The target was a bacterial nucleotidyltransferase.

Target sequence: MIDISSLKKAAASLERAVSRAKQSPRDTELRDAVIQRFECTYELCWKMLKRQLEAESANPSEIDGLSFKDLLRQGAERGIVRDVEVWFVYRDQRNITAHVYDEKKAASVYQTACQFLEDAQLLLKALEGRQK

Starting antibody Fv, numbered sequentially along each chain: VH: EVKLHQSGAELVNPGASVKISCKAPGYYILFALLEWVKQRPGHGLEWIGEIFAFSGYINYNEKFKDKATFTADTSSNTAYMQLSSLTSDDSAVYYCAKDYFGYWGQGTTVTVSS VL: DIELTQSPSSMYASLGERVTITCKASQDINNKLNWFQQKPGKSPKTLIYHATKLDDGVPSRFSGSGSGQDYSLIISSLEFEDMGIYYCLQMASPTLTFGGGTKLELK

The predicted pose of the binder on its target:
Amino acid sequence: MIDISSLKKAAASLERAVSRAKQSPRDTELRDAVIQRFECTYELCWKMLKRQLEAESANPSEIDGLSFKDLLRQGAERGIVRDVEVWFVYRDQRNITAHVYDEKKAASVYQTACQFLEDAQLLLKALEGRQK
Amino acid sequence: EVKLHQSGAELVNPGASVKISCKAPGYYILFALLEWVKQRPGHGLEWIGEIFAFSGYINYNEKFKDKATFTADTSSNTAYMQLSSLTSDDSAVYYCAKDYFGYWGQGTTVTVSS
Amino acid sequence: DIELTQSPSSMYASLGERVTITCKASQDINNKLNWFQQKPGKSPKTLIYHATKLDDGVPSRFSGSGSGQDYSLIISSLEFEDMGIYYCLQMASPTLTFGGGTKLELK
């Protein structure tokens, strides 16, 4: 059993931000809110995946040592992660989110964040089902 | 650097329709705000409108609402602008652009024969 | 619609000269103005976002200034590759509008 409440709150916050921003696509303040919540929700997805795999493993220290790539592959093998390759895209885009000063980069991260929401919700749903 | 790729030049008869495509390799057009622009010699640049397929948001310049129709096909990752009831005034170069005009297509020349 | 009036409509300038192109809006557009350069046979290219922000890869001799209704694009020292047509665009209203353009030719 792991505590996924922070991820649940972050995913809900991201969903509200995306819903608002998509109706006003030229509003840069709404876009920036989506970017910020994407960064937070992405980090929580990764942390909760790791904690879930540790809780399910007979040897949690093996999970602690996994690379990001191997962690995602194990998540996919267990039906928690839908598409490993797209999560590398999310990571790359997360890595440029801090202090986005370029409109082109901000637009790119925003577009990725809109796509990411569905995968975050699927991950959250998979984690929720495993707490029972 | 990302480039938008538009369909090739069109020579069409008056009264016909034409459909111009715009692709953004490496990006999902579903999540991009796409702009369409007309350029005629002597008339400069005119904004036709924009589409954000993710929300179904479409905003036409009132001048073009009965001329242009925007669609997007997410399976082919392609945006389209259809121009209907063509006249000589529609002979122009048409551009797609994305991300606050940060990226532009190469342009599509439409020539309406007289 | 918000009208943008560019001045001059065309001009000649010498290499090394300071060039100023103006764009006047029919109402306050709160710095929601972009500048573009278009060379012959090419697509427009963004120079300036939000009245003053230089796009990546644009030479530092370009700058934007202004507020409210009055905006300027400045080339501090004209170079040969700066010839072309310059446009302003306002993004303050639901209907976006371009200025009429300024053709810049080498004297």
């Amino acid at each position: 059993m792991i505590d996924i409440s922070s991820l649940k709150k972050a995913a809900a916050s991201l969903e509200r931000a995306v819903s608002r921003a998509k109706q006003s696509p030229r509003d840069t303040e709404l876009r920036d809110a989506v970017i910020q919540r994407f960064e937070c929700t992405y980090e929580l997805c990764w942390k909760m995946l790791k904690r879930q795999l540790e809780a399910e493993s007979a040897n949690p220290s093996e999970i602690d040592g996994l690379s990001f790539k191997d962690l995602l592959r194990q998540g996919a093998e267990r039906g928690i992660v839908r598409d490993v390759e797209v999560w590398f895209v999310y990571r790359d885009q997360r890595n440029i989110t801090a202090h986005v000063y370029d409109e082109k980069k901000a637009a790119s991260v925003y577009q990725t964040a809109c796509q990411f929401l569905e995968d975050a919700q699927l991950l959250l749903k998979a984690l929720e089902g495993r707490q029972k | 650097e990302v480039k938008l790729h538009q369909s090739g030049a069109e020579l069409v008869n008056p009264g016909a329709s034409v459909k111009i495509s715009c692709k953004a390799p490496g990006y999902y057009i579903l999540f991009a705000l796409l702009e369409w622009v007309k350029q005629r010699p002597g008339h400069g640049l005119e904004w036709i409108g924009e589409i954000f397929a993710f929300s179904g948001y479409i905003n036409y310049n009132e001048k073009f609402k009965d001329k242009a129709t925007f669609t997007a096909d997410t399976s082919s990752n392609t945006a389209y602008m259809q121009l209907s009831s063509l006249t000589s005034d529609d002979s122009a170069v048409y551009y797609c652009a994305k991300d606050y005009f940060g990226y532009w297509g190469q342009g599509t020349t439409v020539t309406v024969s007289s | 619609d918000i009208e943008l009036t560019q001045s001059p409509s065309s001009m000649y300038a010498s290499l090394g000269e300071r060039v100023t192109i103006t764009c006047k809006a029919s109402q306050d557009i709160n710095n929601k103005l972009n500048w573009f350069q278009q060379k012959p046979g090419k697509s427009p290219k963004t120079l300036i976002y939000h009245a003053t922000k230089l796009d990546d890869g644009v030479p530092s001799r370009f700058s934007g200034s202004g507020s409210g209704q009055d905006y300027s694009l400045i080339i501090s020292s004209l170079e040969f590759e700066d010839m072309g047509i310059y446009y302003c665009l306002q993004m303050a209203s639901p209907t976006l509008t371009f200025g009429g353009g300024t053709k810049l030719e080498l004297k």

All structures and binding outcomes here were predicted by computation, and none was measured.

Trial 1 made heavy-chain Asp99Glu + heavy-chain Gly102Asp + light-chain Tyr49Trp. Asp99 had touched target Ala107 and hydrogen-bonded to target Gln111, the Gly102 backbone had bonded to target Lys104, and Tyr49 had rested against target Glu103. The model suggested that these mutations left affinity far lower than before. No reliable pose emerged, perhaps because the larger side chains crowded this stretch of helix.

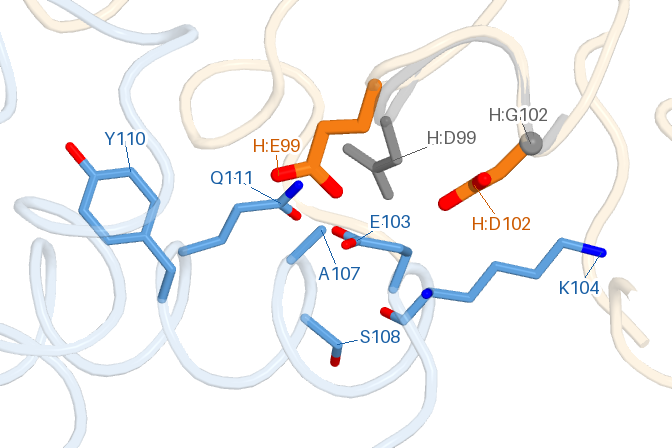
Heavy-chain Asp99Glu + Gly102Asp overlaid on the earlier pose, with old side chains gray, new ones orange and target residues, including Lys104, Ala107 and Gln111, blue. Here and below, any dashes link polar atoms that lie close in one sampled model; the discussion ignores those that don't recur across predictions.

Trial 2 made heavy-chain Glu50Ala + Ser55Ile. Glu50 had formed a salt bridge with target Arg26, while Ser55 had touched target Lys22 and hydrogen-bonded to its backbone. Basically, the pair pushed predicted binding sharply downward. The antibody could not be placed with confidence, plausibly because neither nonpolar side chain could supply the polar bond it replaced.

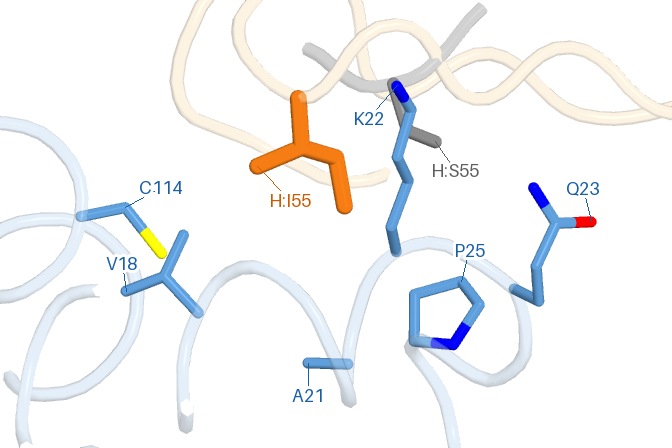
Heavy-chain Ser55Ile near target Lys22, Gln23 and Pro25.

Trial 3 made heavy-chain Tyr28His + Leu33Thr + Phe52Gln. On the target, Tyr28 had touched Gln115, Leu33 had met Pro25 and Arg26, and Phe52 had covered Lys22, Pro25 and Tyr110. There was reason to expect that the mutations made binding much weaker. The new contacts were uncertain, but two polar replacements probably suited the nonpolar ring of target Pro25 poorly.

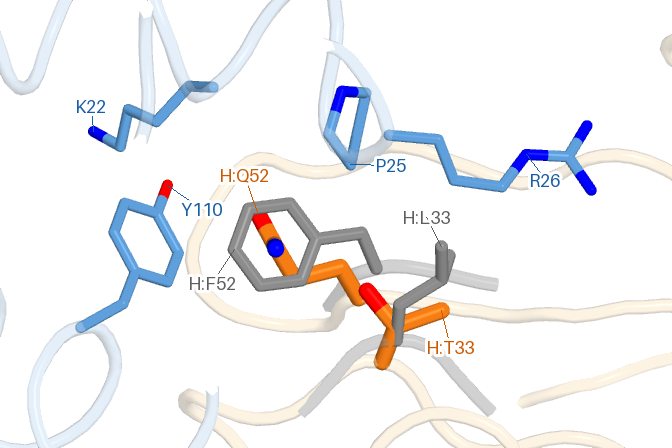
Heavy-chain Phe52Gln + Leu33Thr with target Lys22, Pro25, Arg26 and Tyr110.

Trial 4 made heavy-chain Phe31Ile + heavy-chain Asp99Lys + light-chain Asp55Ile. Phe31 had lain across target Gln111, Cys114 and Gln115, Asp99 had engaged target Ala107 and Gln111, and Asp55 had formed a salt bridge with target Lys104. As modelled, the set likely disfavored complex formation by a wide margin. There was no dependable pose. Removing two acids and adding a lysine may have made the surface less welcoming to target Lys104, and the lost aromatic ring could also have mattered.

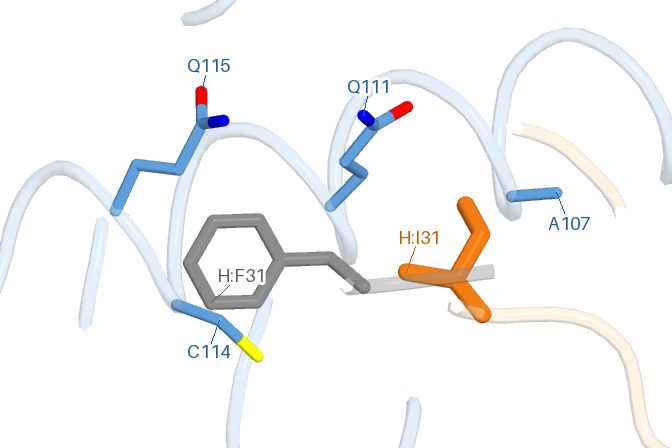
Heavy-chain Phe31Ile with target Gln111, Cys114 and Gln115.

Trial 5 made heavy-chain Ala32Gly + heavy-chain Asn59His + light-chain Asp55Glu. Ala32 had only grazed target Gln111, as Asn59 had target Arg26, while Asp55 had paired with target Lys104. The model suggested that affinity ended up far lower than before. It offered no trustworthy arrangement, and the earlier contacts did not explain so large a loss, since two were marginal and the acid kept its charge.

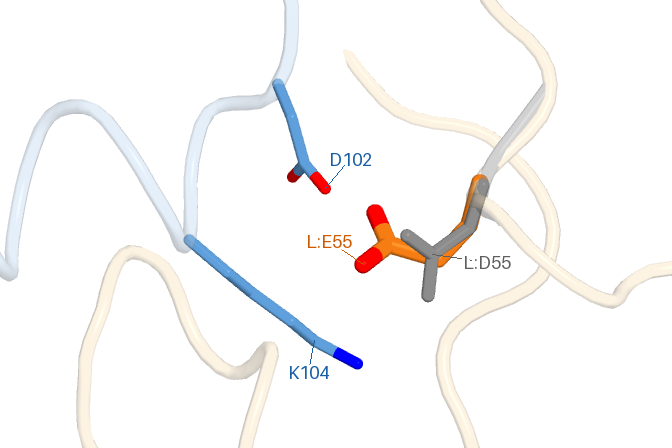
Light-chain Asp55Glu overlaid on the earlier pose beside target Asp102 and Lys104.

Trial 6 made heavy-chain Tyr28Ser + heavy-chain Phe52Lys + light-chain His50Asn. Tyr28 had contacted target Gln115, Phe52 had sat among target Lys22, Pro25 and Tyr110, and His50 had leaned on target Glu103. In essence, the combination drove computed binding steeply downward. The complex was too uncertain to show contacts. Lysine at heavy-chain 52 may have both sacrificed ring packing and repelled target Lys22, though its effect was not isolated.

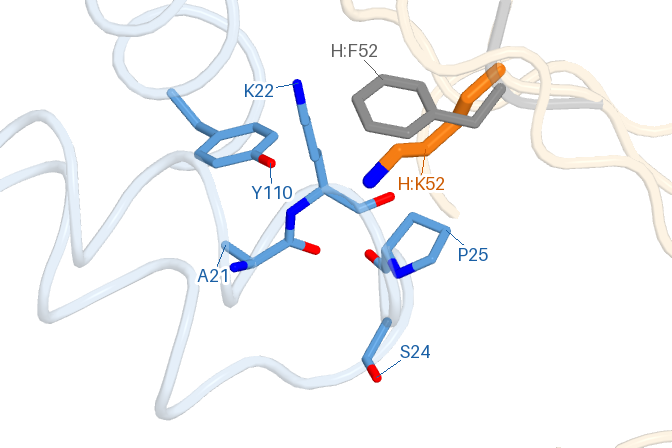
Heavy-chain Phe52Lys overlaid on the earlier pose near target Lys22, Pro25 and Tyr110.

Trial 7 made heavy-chain Phe52Val + heavy-chain Ser55Gly + light-chain Ser93Gly. Phe52 had covered the patch around target Pro25, Ser55 had hydrogen-bonded to the backbone of target Lys22, and Ser93 had used its own backbone to bond to target Arg26. There was reason to expect far weaker binding. No convincing pose remained. Valine, although hydrophobic, was perhaps too small to replace the ring, and heavy-chain Gly55 had no hydroxyl to offer.

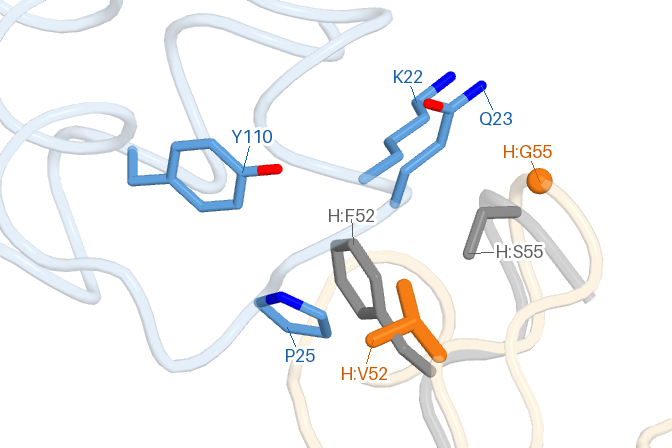
Heavy-chain Phe52Val + Ser55Gly with target Lys22, Pro25 and Tyr110.

Trial 8 made heavy-chain Tyr103Asp + light-chain Asp56Leu. Tyr103 had lain against target Lys104, and Asp56 had sat near the like charge of target Asp102. By the prediction, the pair likely disfavored complex formation severely. The binding mode was unresolved. Any relief of repulsion was apparently outweighed, possibly by the loss of tyrosine packing against the lysine. The starting antibody remained the best design so far.

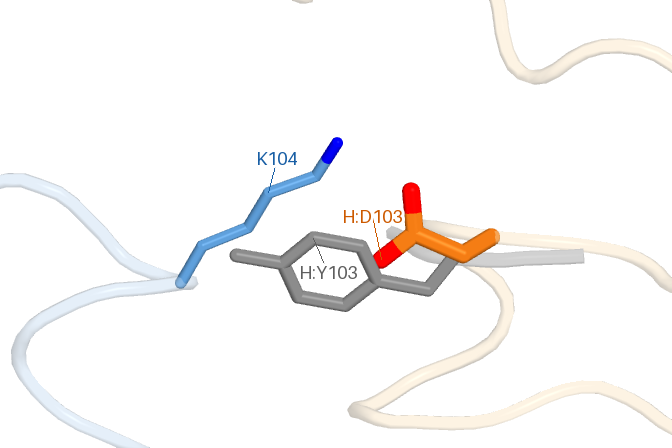
Heavy-chain Tyr103Asp with target Lys104.

Trial 9 made heavy-chain Tyr28Thr + light-chain Ser93Asp. Tyr28 had rested on target Gln115, and the Ser93 backbone had hydrogen-bonded to target Arg26. The model suggested that the pair left affinity higher than before, and both mutations were carried forward. Thr28 and Asp93 only brushed those same partners, so direct contacts did not explain the gain. Extra negative charge in the neighborhood of target Arg26 may have contributed.

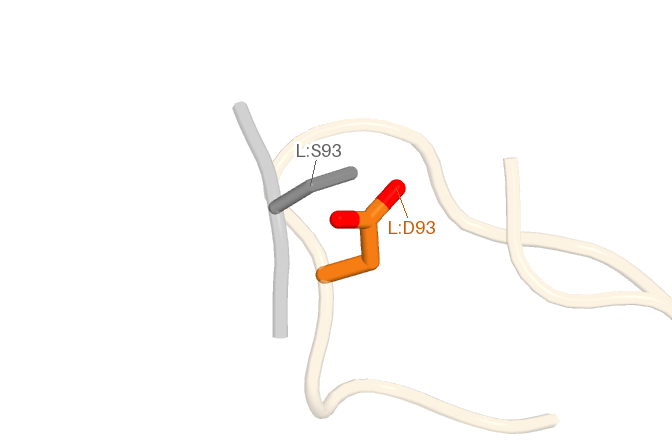
Light-chain Ser93Asp, with no target residue near enough to be drawn.

Trial 10 made heavy-chain Phe31Asp + heavy-chain Tyr100Glu + light-chain Asp93Asn. In the best design so far, Phe31 had covered target Gln111, Cys114 and Gln115, Tyr100 had touched target Ala107, and Asp93 had skimmed target Arg26. Basically, these mutations pushed predicted binding a long way down. No credible pose was found. Exchanging two aromatic rings for acids probably removed packing and introduced charges that were costly to bury.

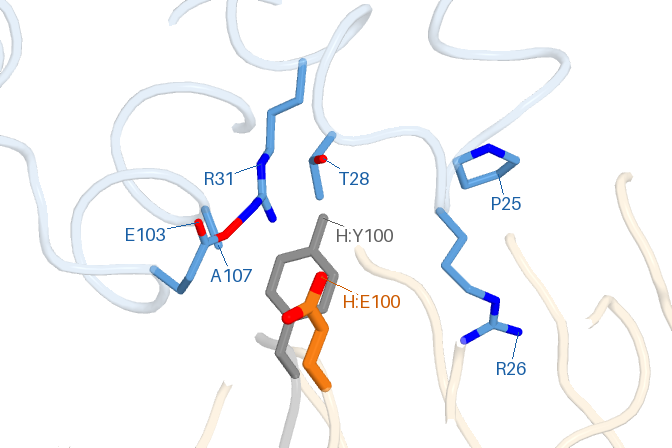
Heavy-chain Tyr100Glu with target Arg26, Arg31, Glu103 and Ala107.

Trial 11 made heavy-chain Leu30Arg + light-chain Asp93Gly + light-chain Pro94Asp. Leu30 had lacked a consistent target contact, Asp93 had scarcely reached target Arg26, and the Pro94 backbone had hydrogen-bonded to that arginine. There was reason to expect that the set made binding stronger, and it became the best design so far. Arg30 formed a salt bridge with target Glu118, while the backbones of Gly93 and Asp94 both bonded to target Arg26. Heavy-chain Glu50 lost its packing against that arginine but kept the salt bridge. The new charge pair, a better-fitting light-chain loop or both could have accounted for the gain.

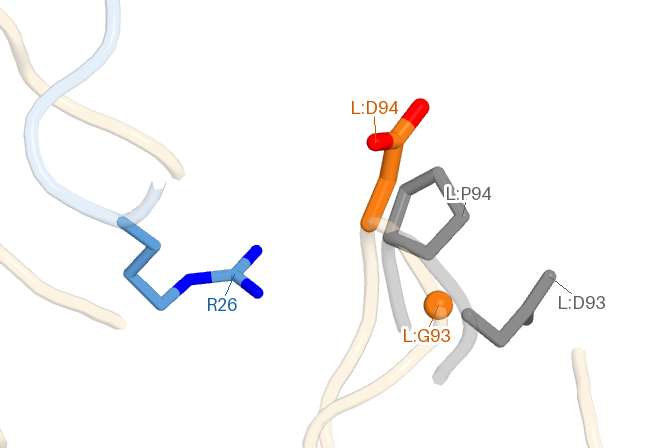
Light-chain Pro94Asp + Asp93Gly with target Arg26.

Trial 12 made heavy-chain Phe31Tyr + heavy-chain Ala53Pro + light-chain Leu96Val. Phe31 had spanned target Gln111, Cys114 and Gln115, Ala53 had made no lasting contact, and Leu96 had grazed target Arg26. As computed, the mutations likely left complex formation about unaffected, and they were not kept. Each new residue behaved like its predecessor. Elsewhere, the bridge from heavy-chain Arg30 to target Glu118 disappeared, while target Lys104 gained a backbone hydrogen bond from heavy-chain Gly102 and packing from light-chain Asp55. Light-chain Met91 also settled against target Arg26. These gains and the loss may have cancelled out.

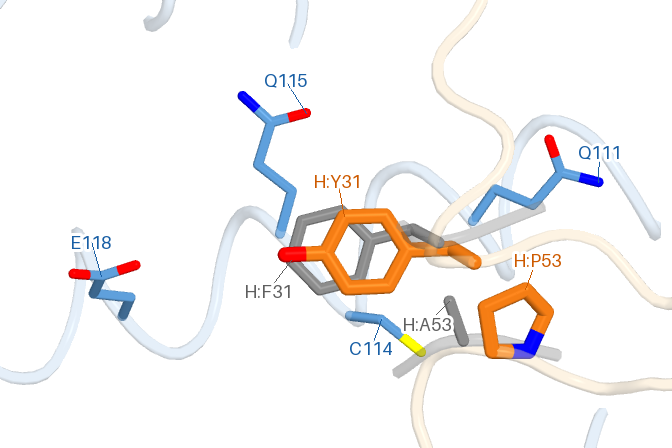
Heavy-chain Phe31Tyr + Ala53Pro with target Gln111, Cys114, Gln115 and Glu118.

Trial 13 made heavy-chain Tyr100Phe + heavy-chain Tyr103Arg + light-chain Asp94Ser. Tyr100 had hydrogen-bonded to target Arg31 and touched target Ala107, Tyr103 had pressed against target Lys104, and the Asp94 backbone had bonded to target Arg26. The model suggested that affinity was lower than in the best design so far, so the mutations were dropped. Phe100 lay against target Arg26 and Glu103 with no hydrogen bond, Arg103 and Ser94 kept only faint contact with their partners, and light-chain Asp55 came near the like-charged target Asp102. The missing hydroxyl, a positive charge beside target Lys104 and a looser hold on target Arg26 were all plausible causes.

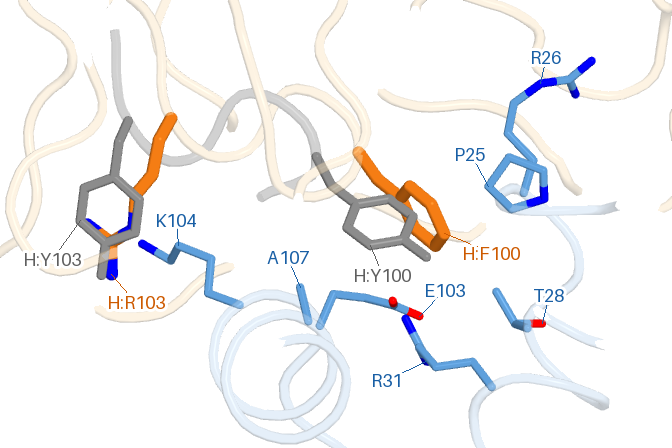
Heavy-chain Tyr100Phe + Tyr103Arg with target Arg26, Arg31, Glu103 and Lys104.

Trial 14 made heavy-chain Phe31Asn + heavy-chain Phe52Asp + light-chain Leu96Asp. Phe31 had covered the helix around target Cys114, Phe52 had met target Lys22, Pro25 and Tyr110, and Leu96 had lightly touched target Arg26. Put simply, the set sent expected binding far downward, and it was discarded. No reliable complex appeared, probably because small polar residues could not replace the two packing rings.

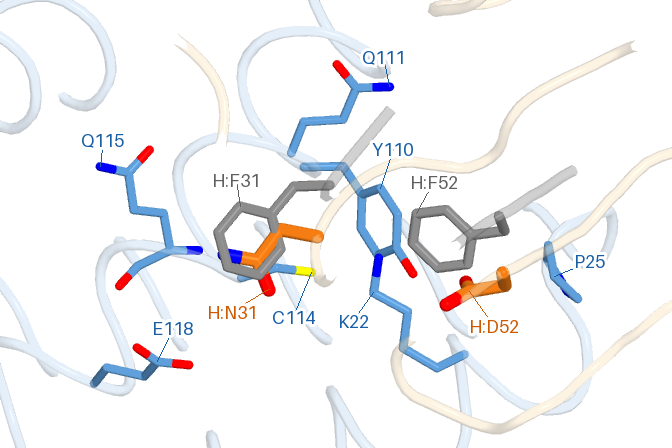
Heavy-chain Phe31Asn + Phe52Asp with target Lys22, Pro25, Tyr110 and Cys114.

The best design overall came from trial 11 and differed from the start by heavy-chain Tyr28Thr + Leu30Arg and light-chain Ser93Gly + Pro94Asp. It was predicted to bind better than the starting antibody, with moderate confidence in its interface.

Final sequence: VH: EVKLHQSGAELVNPGASVKISCKAPGYTIRFALLEWVKQRPGHGLEWIGEIFAFSGYINYNEKFKDKATFTADTSSNTAYMQLSSLTSDDSAVYYCAKDYFGYWGQGTTVTVSS VL: DIELTQSPSSMYASLGERVTITCKASQDINNKLNWFQQKPGKSPKTLIYHATKLDDGVPSRFSGSGSGQDYSLIISSLEFEDMGIYYCLQMAGDTLTFGGGTKLELK

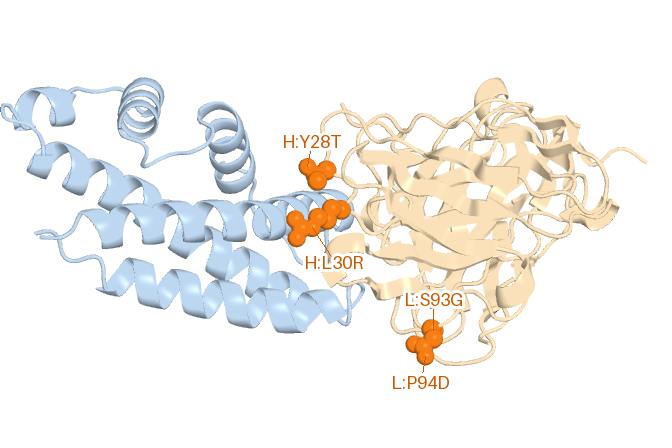
The whole final complex, with the target pale blue, the antibody pale orange and side chains that differ from the start as orange spheres.

The predictions favored a binder that laid aromatic and nonpolar heavy-chain residues across the target: Phe31 on target Gln111, Cys114 and Gln115, and Leu33, Phe52 and Tyr57 around target Pro25. Heavy-chain Phe54 covered target Val18, Lys22 and Cys114 but, like Tyr57, was never varied. Tyrosine appeared acceptable at heavy-chain 31, and the best design kept it at heavy-chain 100, bonded to target Arg31, and at heavy-chain 103 and light-chain 49, against target Lys104.

Around that packing, the predictions favored complementary charges and hydrogen bonds. Target Arg26 took heavy-chain Glu50 and the backbones of light-chain Met91, Gly93 and Asp94, target Lys104 took light-chain Asp55, and target Glu118 took heavy-chain Arg30. The short polar heavy-chain residues Ser55 and Asp99 bonded to target Lys22 and Gln111, respectively. Because mutations always came in groups, individual roles remained inferences. With that caution, the predictions argued against non-aromatic residues at heavy-chain 31, 52, 100 or 103, and against removing or lengthening the acids that engaged the target at the start.